Q: The target is a DUF3293 domain-containing protein from Verrucomicrobiota, or possibly one domain of it.

Target sequence: MDDAELKLFASTVFLGEPLPANWPASFVIINAWETTGETWPLERNQAADEALRQALERVGLRHHRVTGASPDLVHQEPSWAVDMSKESADELADHFLQVAFFAVEQGTLFVVPTGLPEAAVPLGPWSDRLR

Starting 66-residue minibinder: HETRKERGMRISRELAADEGHAEEDRNTAFVLALQFHDTPEDDDEVMEKLEELREELEEAAEEAHA

Predicted structure:
């Protein structure tokens, strides 16, 4: 992941209803929306998002809607907060063609390059990114 | 020798790779393999989910040949 891509992910804010009060302190945020640098038809984005949701639902993994957005809120990508390990999230993000994903650990937000989870970059408090 | 967890992960990954199965079933199998990784050895819940998926795939194959 190059510096320009990292800067885009590092500026992300999150929209949606608050996470439930009993949500795990450590979790990940994954999406299936068009990968960085590409533009997909809306129908493809929606189908990919639904495919991710269905897989999480069928196996009973806890998930909650969250939408990642640019700071001006113009670019938005539906995403899922998921109760899974960072290692598993790395494989799932790769499966859905994502070059990075987010992890939250003890209230700290990280951007995690897919394929290089040891290169995760702290972005500060998760709560500061909620809109 | 292969543990129960390792066998569950292997079977799940084999199902996820089999293009003879529908995409939604292959995605489910993929995520099951990840659940095995995150689940303790003494928890049978994910193995039960795998068996349910295998039964559904067998039923789908029988219906396709009816």
């Amino acid at each position: 992941m190059d510096d320009a891509e990292l800067k885009l992910f590092a500026s992300t804010v999150f929209l949606g209803e608050p996470l439930p009060a009993n949500w795990p302190a450590s979790f990940v945020i994954i999406n299936a929306w068009e990968t960085t640098g590409e533009t997909w038809p809306l129908e493809r984005n929606q189908a990919a998002d639904e495919a991710l949701r269905q897989a999480l639902e069928r196996v009973g993994l806890r998930h909650h809607r969250v939408t990642g957005a640019s700071p001006d809120l113009v670019h938005q990508e539906p995403s899922w907060a998921v109760d899974m390990s960072k290692e598993s999230a790395d494989e799932l993000a790769d499966h859905f063609l994502q070059v990075a994903f987010f992890a939250v650990e003890q209230g700290t937000l990280f951007v995690v390059p897919t394929g290089l989870p040891e290169a995760a970059v702290p972005l500060g408090p998760w709560s500061d990114r909620l809109r | 020798h292969e543990t129960r967890k390792e066998r569950g992960m292997r079977i799940s990954r084999e199902l996820a790779a089999d293009e003879g199965h529908a995409e939604e079933d292959r995605n489910t199998a993929f995520v099951l393999a990840l659940q095995f990784h995150d689940t303790p050895e003494d928890d049978d819940e994910v193995m039960e989910k795998l068996e349910e998926l295998r039964e559904e795939l067998e039923e789908a194959a029988e219906e396709a040949h009816a």

What is the site like?

A: It is mostly helical, with the target's hydrophobic Val59, Leu61 and Leu92 alongside its polar Arg58, Ser85, Ser88, Glu91 and His95. The binder meets it mainly through helix 2. All structures and changes in binding here are predicted, not measured.

Q: The first step is F30L. Binder Phe30, in helix 2, rests against target Glu91, Leu92 and His95. What is the predicted consequence for binding?

A: Improvement. Leucine keeps target Glu91 and His95, while binder Val31 reaches target Ala55 and binder Leu34 reaches target Met84. The smaller side chain may let the helix settle better. F30L is carried forward.

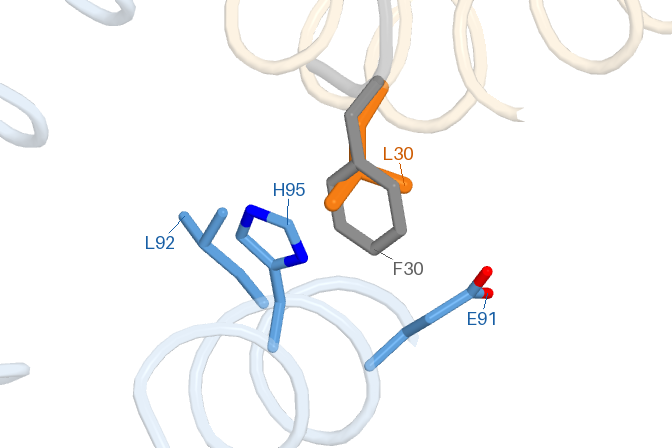
F30L is shown with the old side chain in gray, the new one in orange, and target Glu91, Leu92 and His95 in blue. Here and below, any dashes link polar atoms that lie close in one sampled model; only those that persist from model to model count as bonds in the text.

Q: Next come D25Q and L34I, in helix 2. Binder Asp25 forms a salt bridge with target Arg58, and binder Leu34 nestles among target Met84, Ser88, Glu91 and Leu92. Is this variant expected to hold on as well as the best design so far?

A: No, less well, so it is dropped. The binder shifts, glutamine has no lasting contact, and isoleucine touches only target Leu92. The lost charge, the altered branching or both could be responsible.

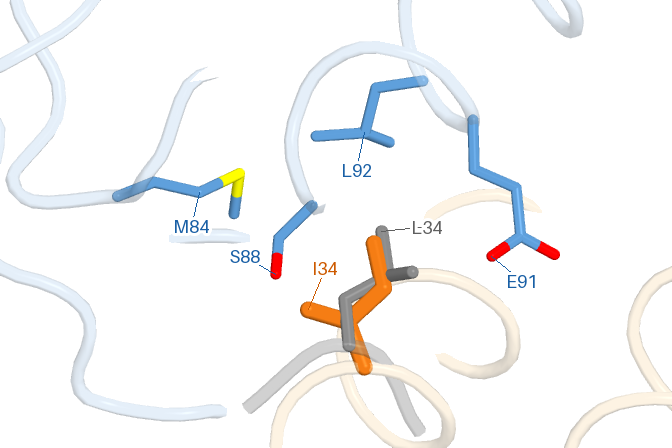
L34I is shown with target Met84, Ser88, Glu91 and Leu92.

Q: Binder Arg13, in helix 1, forms a salt bridge with target Glu91. Does R13L weaken or strengthen the modelled association?

A: It weakens it greatly, and no reliable bound arrangement emerges. Leucine cannot pair with a carboxylate, so the bridge may help position the binder. Arginine stays.

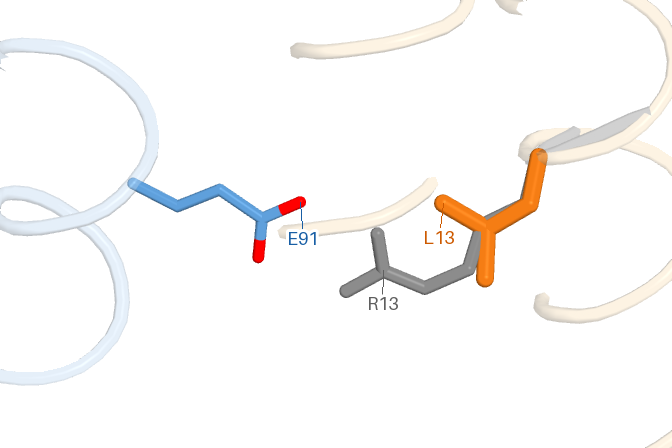
R13L is overlaid on the earlier design's pose, beside target Glu91.

Q: Binder Glu56, in helix 3, pairs with target Arg58. Tell me whether E56R gains or loses predicted affinity.

A: It loses a great deal and is discarded. The new arginine finds no steady partner, the binder shifts, and binder Glu24 and Asp25 lose their bonds to target Arg58. Repulsion between the positive charges is a likely cause.

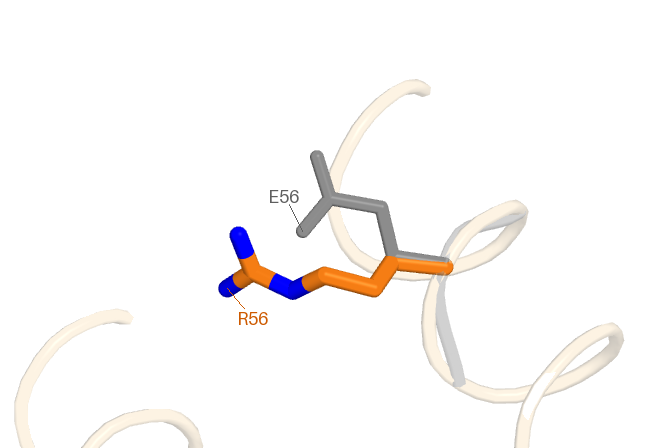
E56R is shown with the old binder laid onto the new pose and no target residue near enough to draw.

Q: Binder Asp38, in helix 2, hydrogen-bonds to target Ser85 and Ser88, including the backbone of Ser85. D38E: keep or toss?

A: Toss; predicted binding worsens sharply. Glutamate retains only the bond to target Ser88, and binder Leu34 and His37 lose contacts too. The charge is unchanged, so the extra length probably spoils the hydrogen-bond geometry.

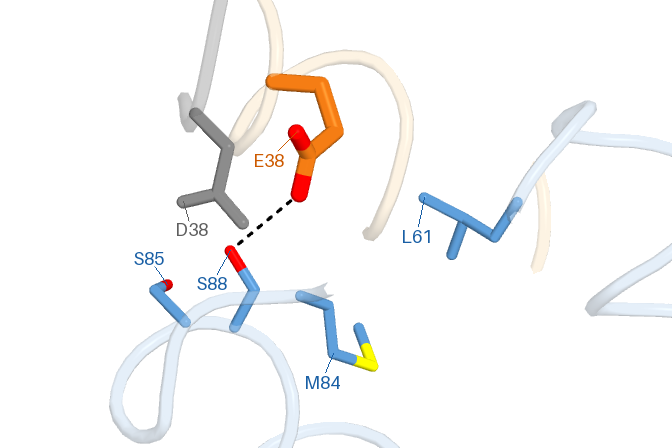
D38E is shown with target Leu61, Met84, Ser85 and Ser88.

Q: Binder Glu24, in helix 2, hydrogen-bonds through its backbone to target Arg58. Describe the predicted effect of E24L on binding.

A: Decline. It is a large one, with no dependable placement on the target, so glutamate stays. Leucine could make the same backbone bond, so that contact does not explain it. Losing negative charge near target Arg58 may matter.

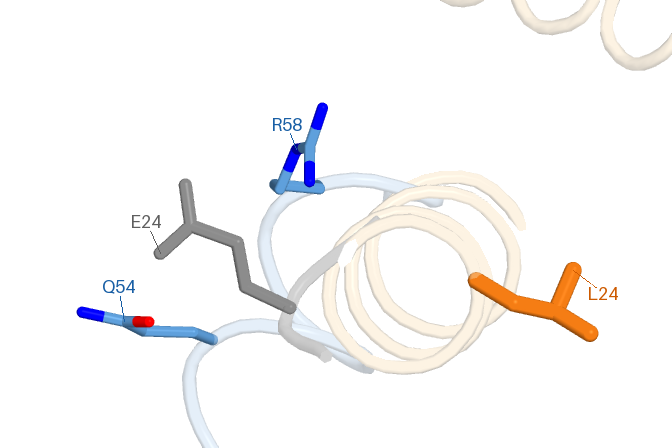
E24L is overlaid on the earlier design's pose, with target Gln54 and Arg58.

Q: Binder His37, in helix 2, hydrogen-bonds to target Ser88. Is the H37R variant predicted to hold on as well as before?

A: Yes, and even better. Arginine lies against target Glu87, hydrogen-bonds to its backbone and forms a salt bridge with target Glu91. Its reach and charge seem to suit this acidic patch, although binder Glu56 loses its bridge to target Arg58. H37R joins F30L in the best design so far.

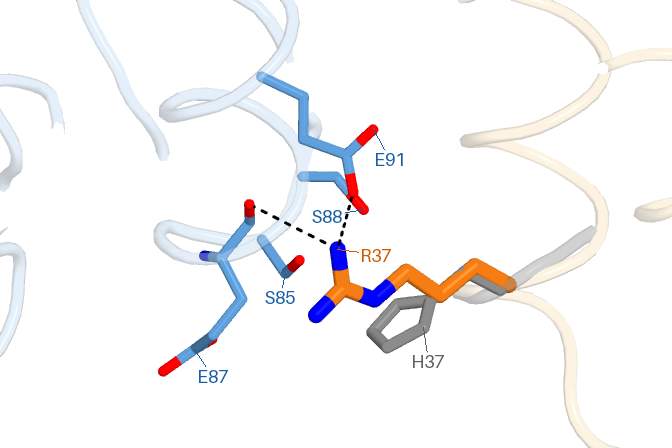
H37R is shown with target Ser85, Glu87, Ser88 and Glu91.

Q: Binder Asp44, in helix 3, has no lasting contact with the target. Does D44E weaken or strengthen the computed association?

A: Neither, to any clear degree. Glutamate also stays out of the interface, which probably explains why. The mutation is not kept.

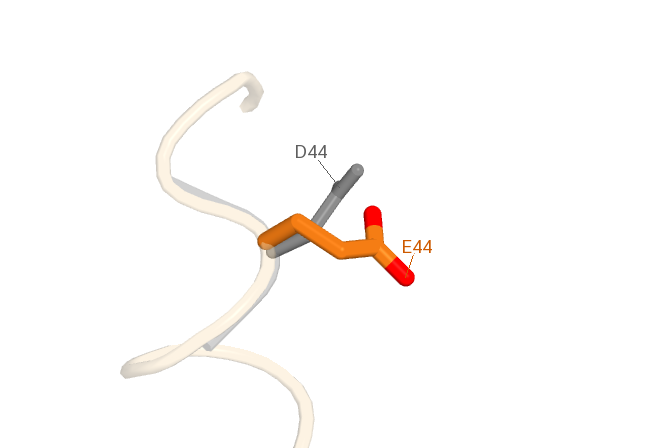
D44E is shown with no target residue close enough to draw.

Q: In helix 2, binder Gln35 leans on target Val59 and Leu61, while binder Asp38 bonds to target Ser85 and Ser88. Tell me whether Q35V with D38L gains or loses predicted affinity.

A: It loses heavily, giving no convincing complex, and both are dropped. Leucine cannot make aspartate's side-chain hydrogen bonds, a plausible cause, but valine's share cannot be separated.

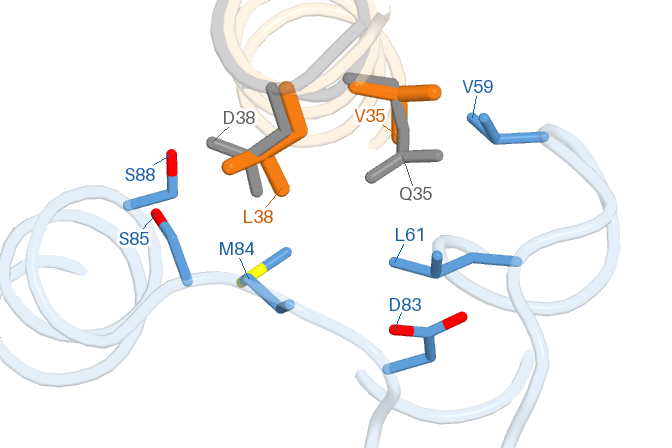
Q35V and D38L are overlaid on the earlier design's pose, near target Val59, Leu61, Ser85 and Ser88.

Q: Binder Leu34 still sits against target Met84, Ser88, Glu91 and Leu92. L34Q: keep or toss, binding-wise?

A: Toss; predicted binding worsens. Glutamine adds a hydrogen bond to target Glu91 but gives up target Met84 and Leu92. The polar bond apparently cannot repay the lost hydrophobic packing.

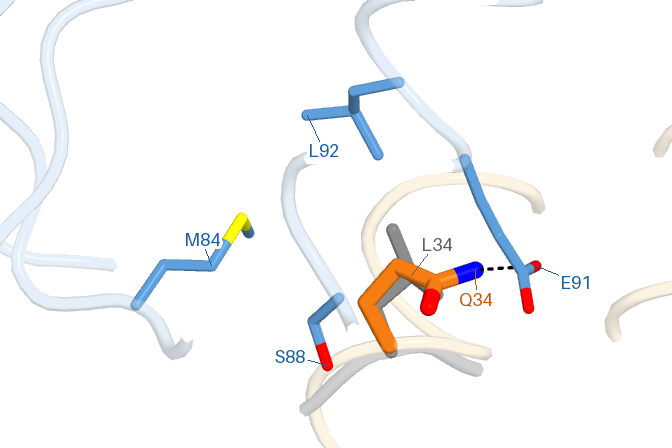
L34Q is shown with target Met84, Ser88, Glu91 and Leu92.

Q: L34N replaces that same leucine, together with L53V in helix 3, where binder Leu53 touches target Val59. What is the predicted binding consequence?

A: Decline. Asparagine touches only target Ser88, valine just grazes target Arg58, and binder Asp38 loses its bond to the backbone of target Ser85. Both shorter side chains may leave gaps, so neither takes the blame alone. Both leucines stay.

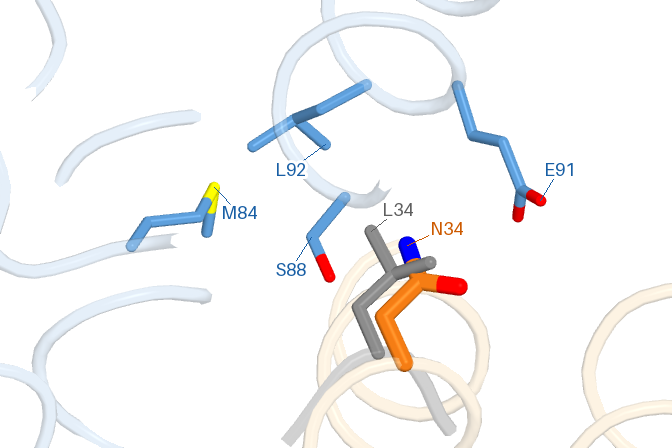
L34N is shown with target Met84, Ser88, Glu91 and Leu92.

Q: Now take H21L with Q35K. Binder His21, in a loop, has no stable target contact, and binder Gln35 touches target Val59 and Leu61. Is the variant expected to hold on as well?

A: Yes, better still, and both mutations enter the best design so far. Lysine keeps glutamine's contacts, while the new leucine stays clear of the target. Binder Val31 gains target Leu61 and binder Leu53 gains target Arg58, though binder Glu24 and Thr28 lose their hydrogen bonds to that arginine. Better packing nearby may explain the gain, but neither mutation can be credited alone.

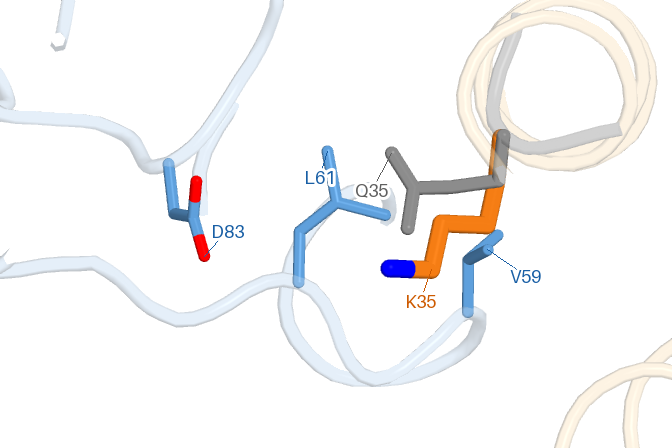
Q35K is shown with target Val59, Leu61 and Asp83.

Q: Binder Glu24 now only brushes target Gln54, and binder Arg54, in helix 3, has no steady target partner. Does E24D with R54M weaken or strengthen the predicted association?

A: It does neither appreciably, and is not adopted. Aspartate keeps the charge and the faint contact, and methionine stays off the target, so the interface probably changes little.

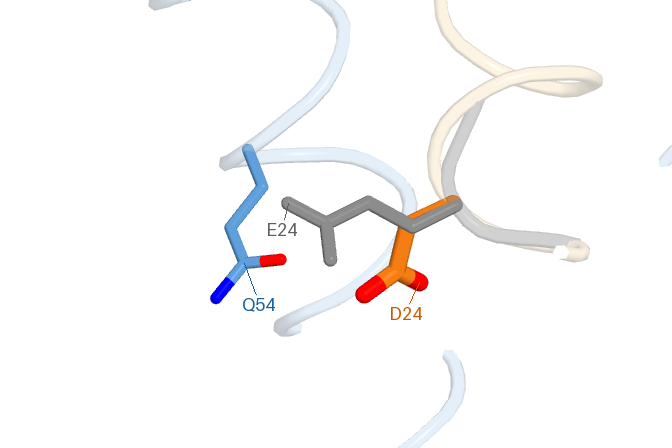
E24D is shown with target Gln54.

Q: Binder Thr28, in helix 2, rests on target Arg58. Tell me whether T28M gains or loses affinity.

A: Neither; predicted affinity is about the same, so threonine stays. Methionine also rests on target Arg58, which regains its bond to the backbone of binder Glu24 but loses binder Leu53. These changes may cancel.

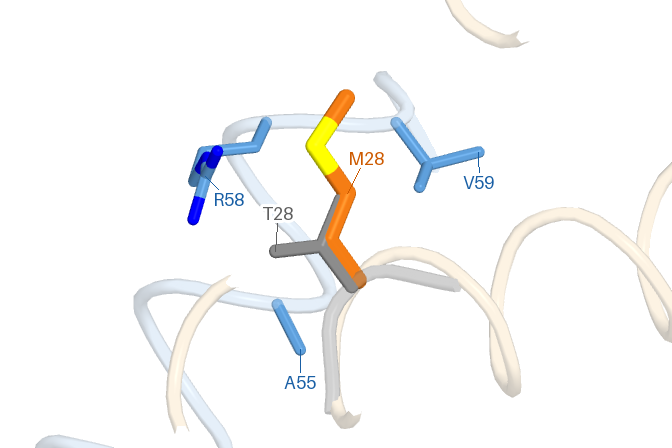
T28M is shown with target Ala55, Arg58 and Val59.

Q: Binder Glu24 grazes target Gln54, and binder Leu30 now touches target His95. E24D with L30F: keep or toss?

A: Either; predicted binding is essentially unaffected, and the best design so far stands. Phenylalanine adds target Glu91 and Leu92, while binder Val31 loses target Leu92. Leucine's earlier advantage may depend on its surroundings, though this step does not isolate it.

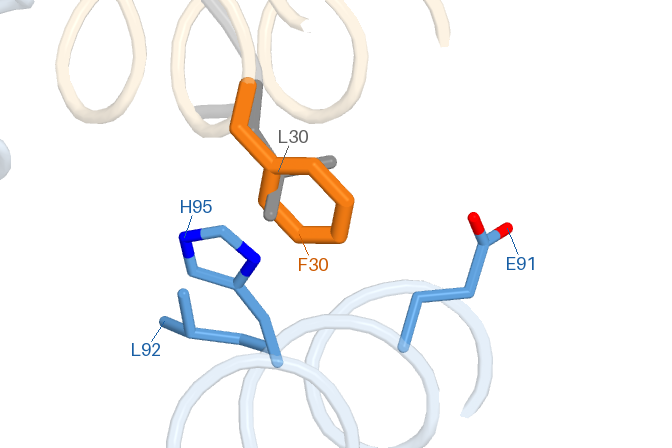
L30F is shown with target Glu91, Leu92 and His95.

Q: L34Y replaces the binder leucine lying against target Met84, Ser88, Glu91 and Leu92. Give the predicted effect on binding.

A: Decline. The loss is large, and leucine stays. Tyrosine hydrogen-bonds to target Glu91 but misses target Met84, while binder Arg37 loses its bond to the backbone of target Glu87 and binder Asp38 its packing against target Ser85. The ring may be too bulky.

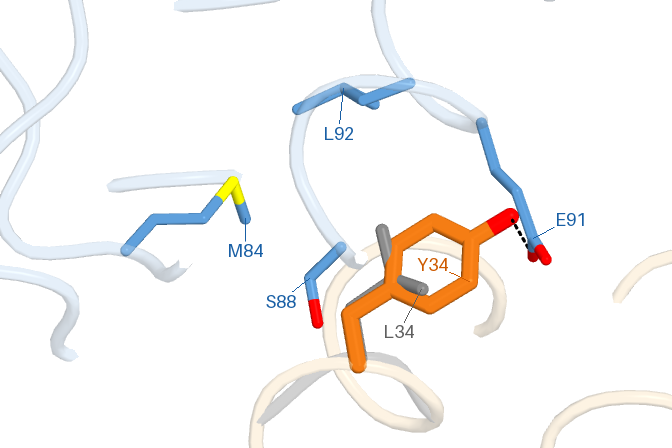
L34Y is shown with target Met84, Ser88, Glu91 and Leu92.

Q: T28I replaces the binder threonine resting on target Arg58. Is this variant predicted to hold on as well as before?

A: Yes, about as well, though it is not carried forward. Isoleucine touches target Ala55 as well as Arg58, but binder Asp25 loses its salt bridge, perhaps offsetting the added packing.

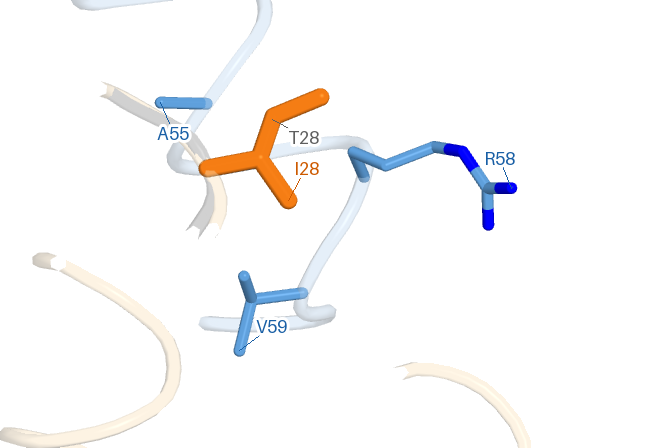
T28I is shown with target Ala55, Arg58 and Val59.

Q: Which design is best overall?

A: The one carrying H21L, F30L, Q35K and H37R. It is predicted to bind far better than the start, with a confidently modelled interface.

Final sequence: HETRKERGMRISRELAADEGLAEEDRNTALVLALKFRDTPEDDDEVMEKLEELREELEEAAEEAHA

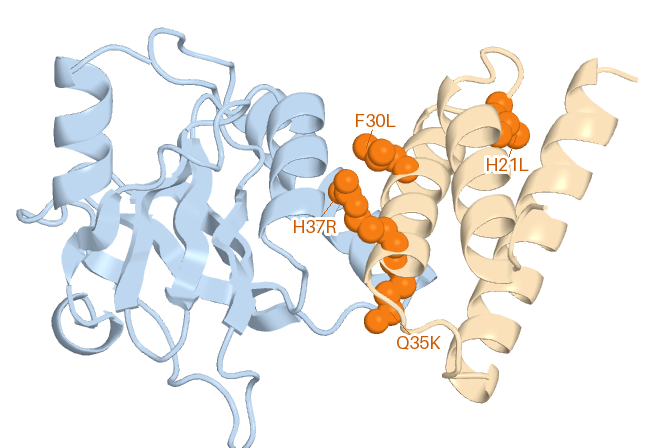
The final complex is shown with the target pale blue, the binder pale orange and the side chains that differ from the start as orange spheres.

Q: What does this target want from a binder?

A: The predictions favor a helix with a hydrophobic middle and charged flanks. Binder Leu30, Val31, Leu32 and Leu34, helped by Lys35 and Leu53, cover the surface around target Val59, Leu61, Met84, Leu92 and His95. Leucine suits binder position 34, where variants with polar, aromatic or differently branched residues all fare worse.

On one flank, they favor binder Arg13 and Arg37 against target Glu91, and the short binder Asp38 against target Ser85 and Ser88. On the other, they favor acidic residues at binder positions 24, 25 and 56, around target Arg58. Binder position 28 tolerates threonine, methionine or isoleucine. The changes they disfavor are a positive charge at binder position 56, leucine at 13 or 24, and a longer or probably a nonpolar side chain at 38.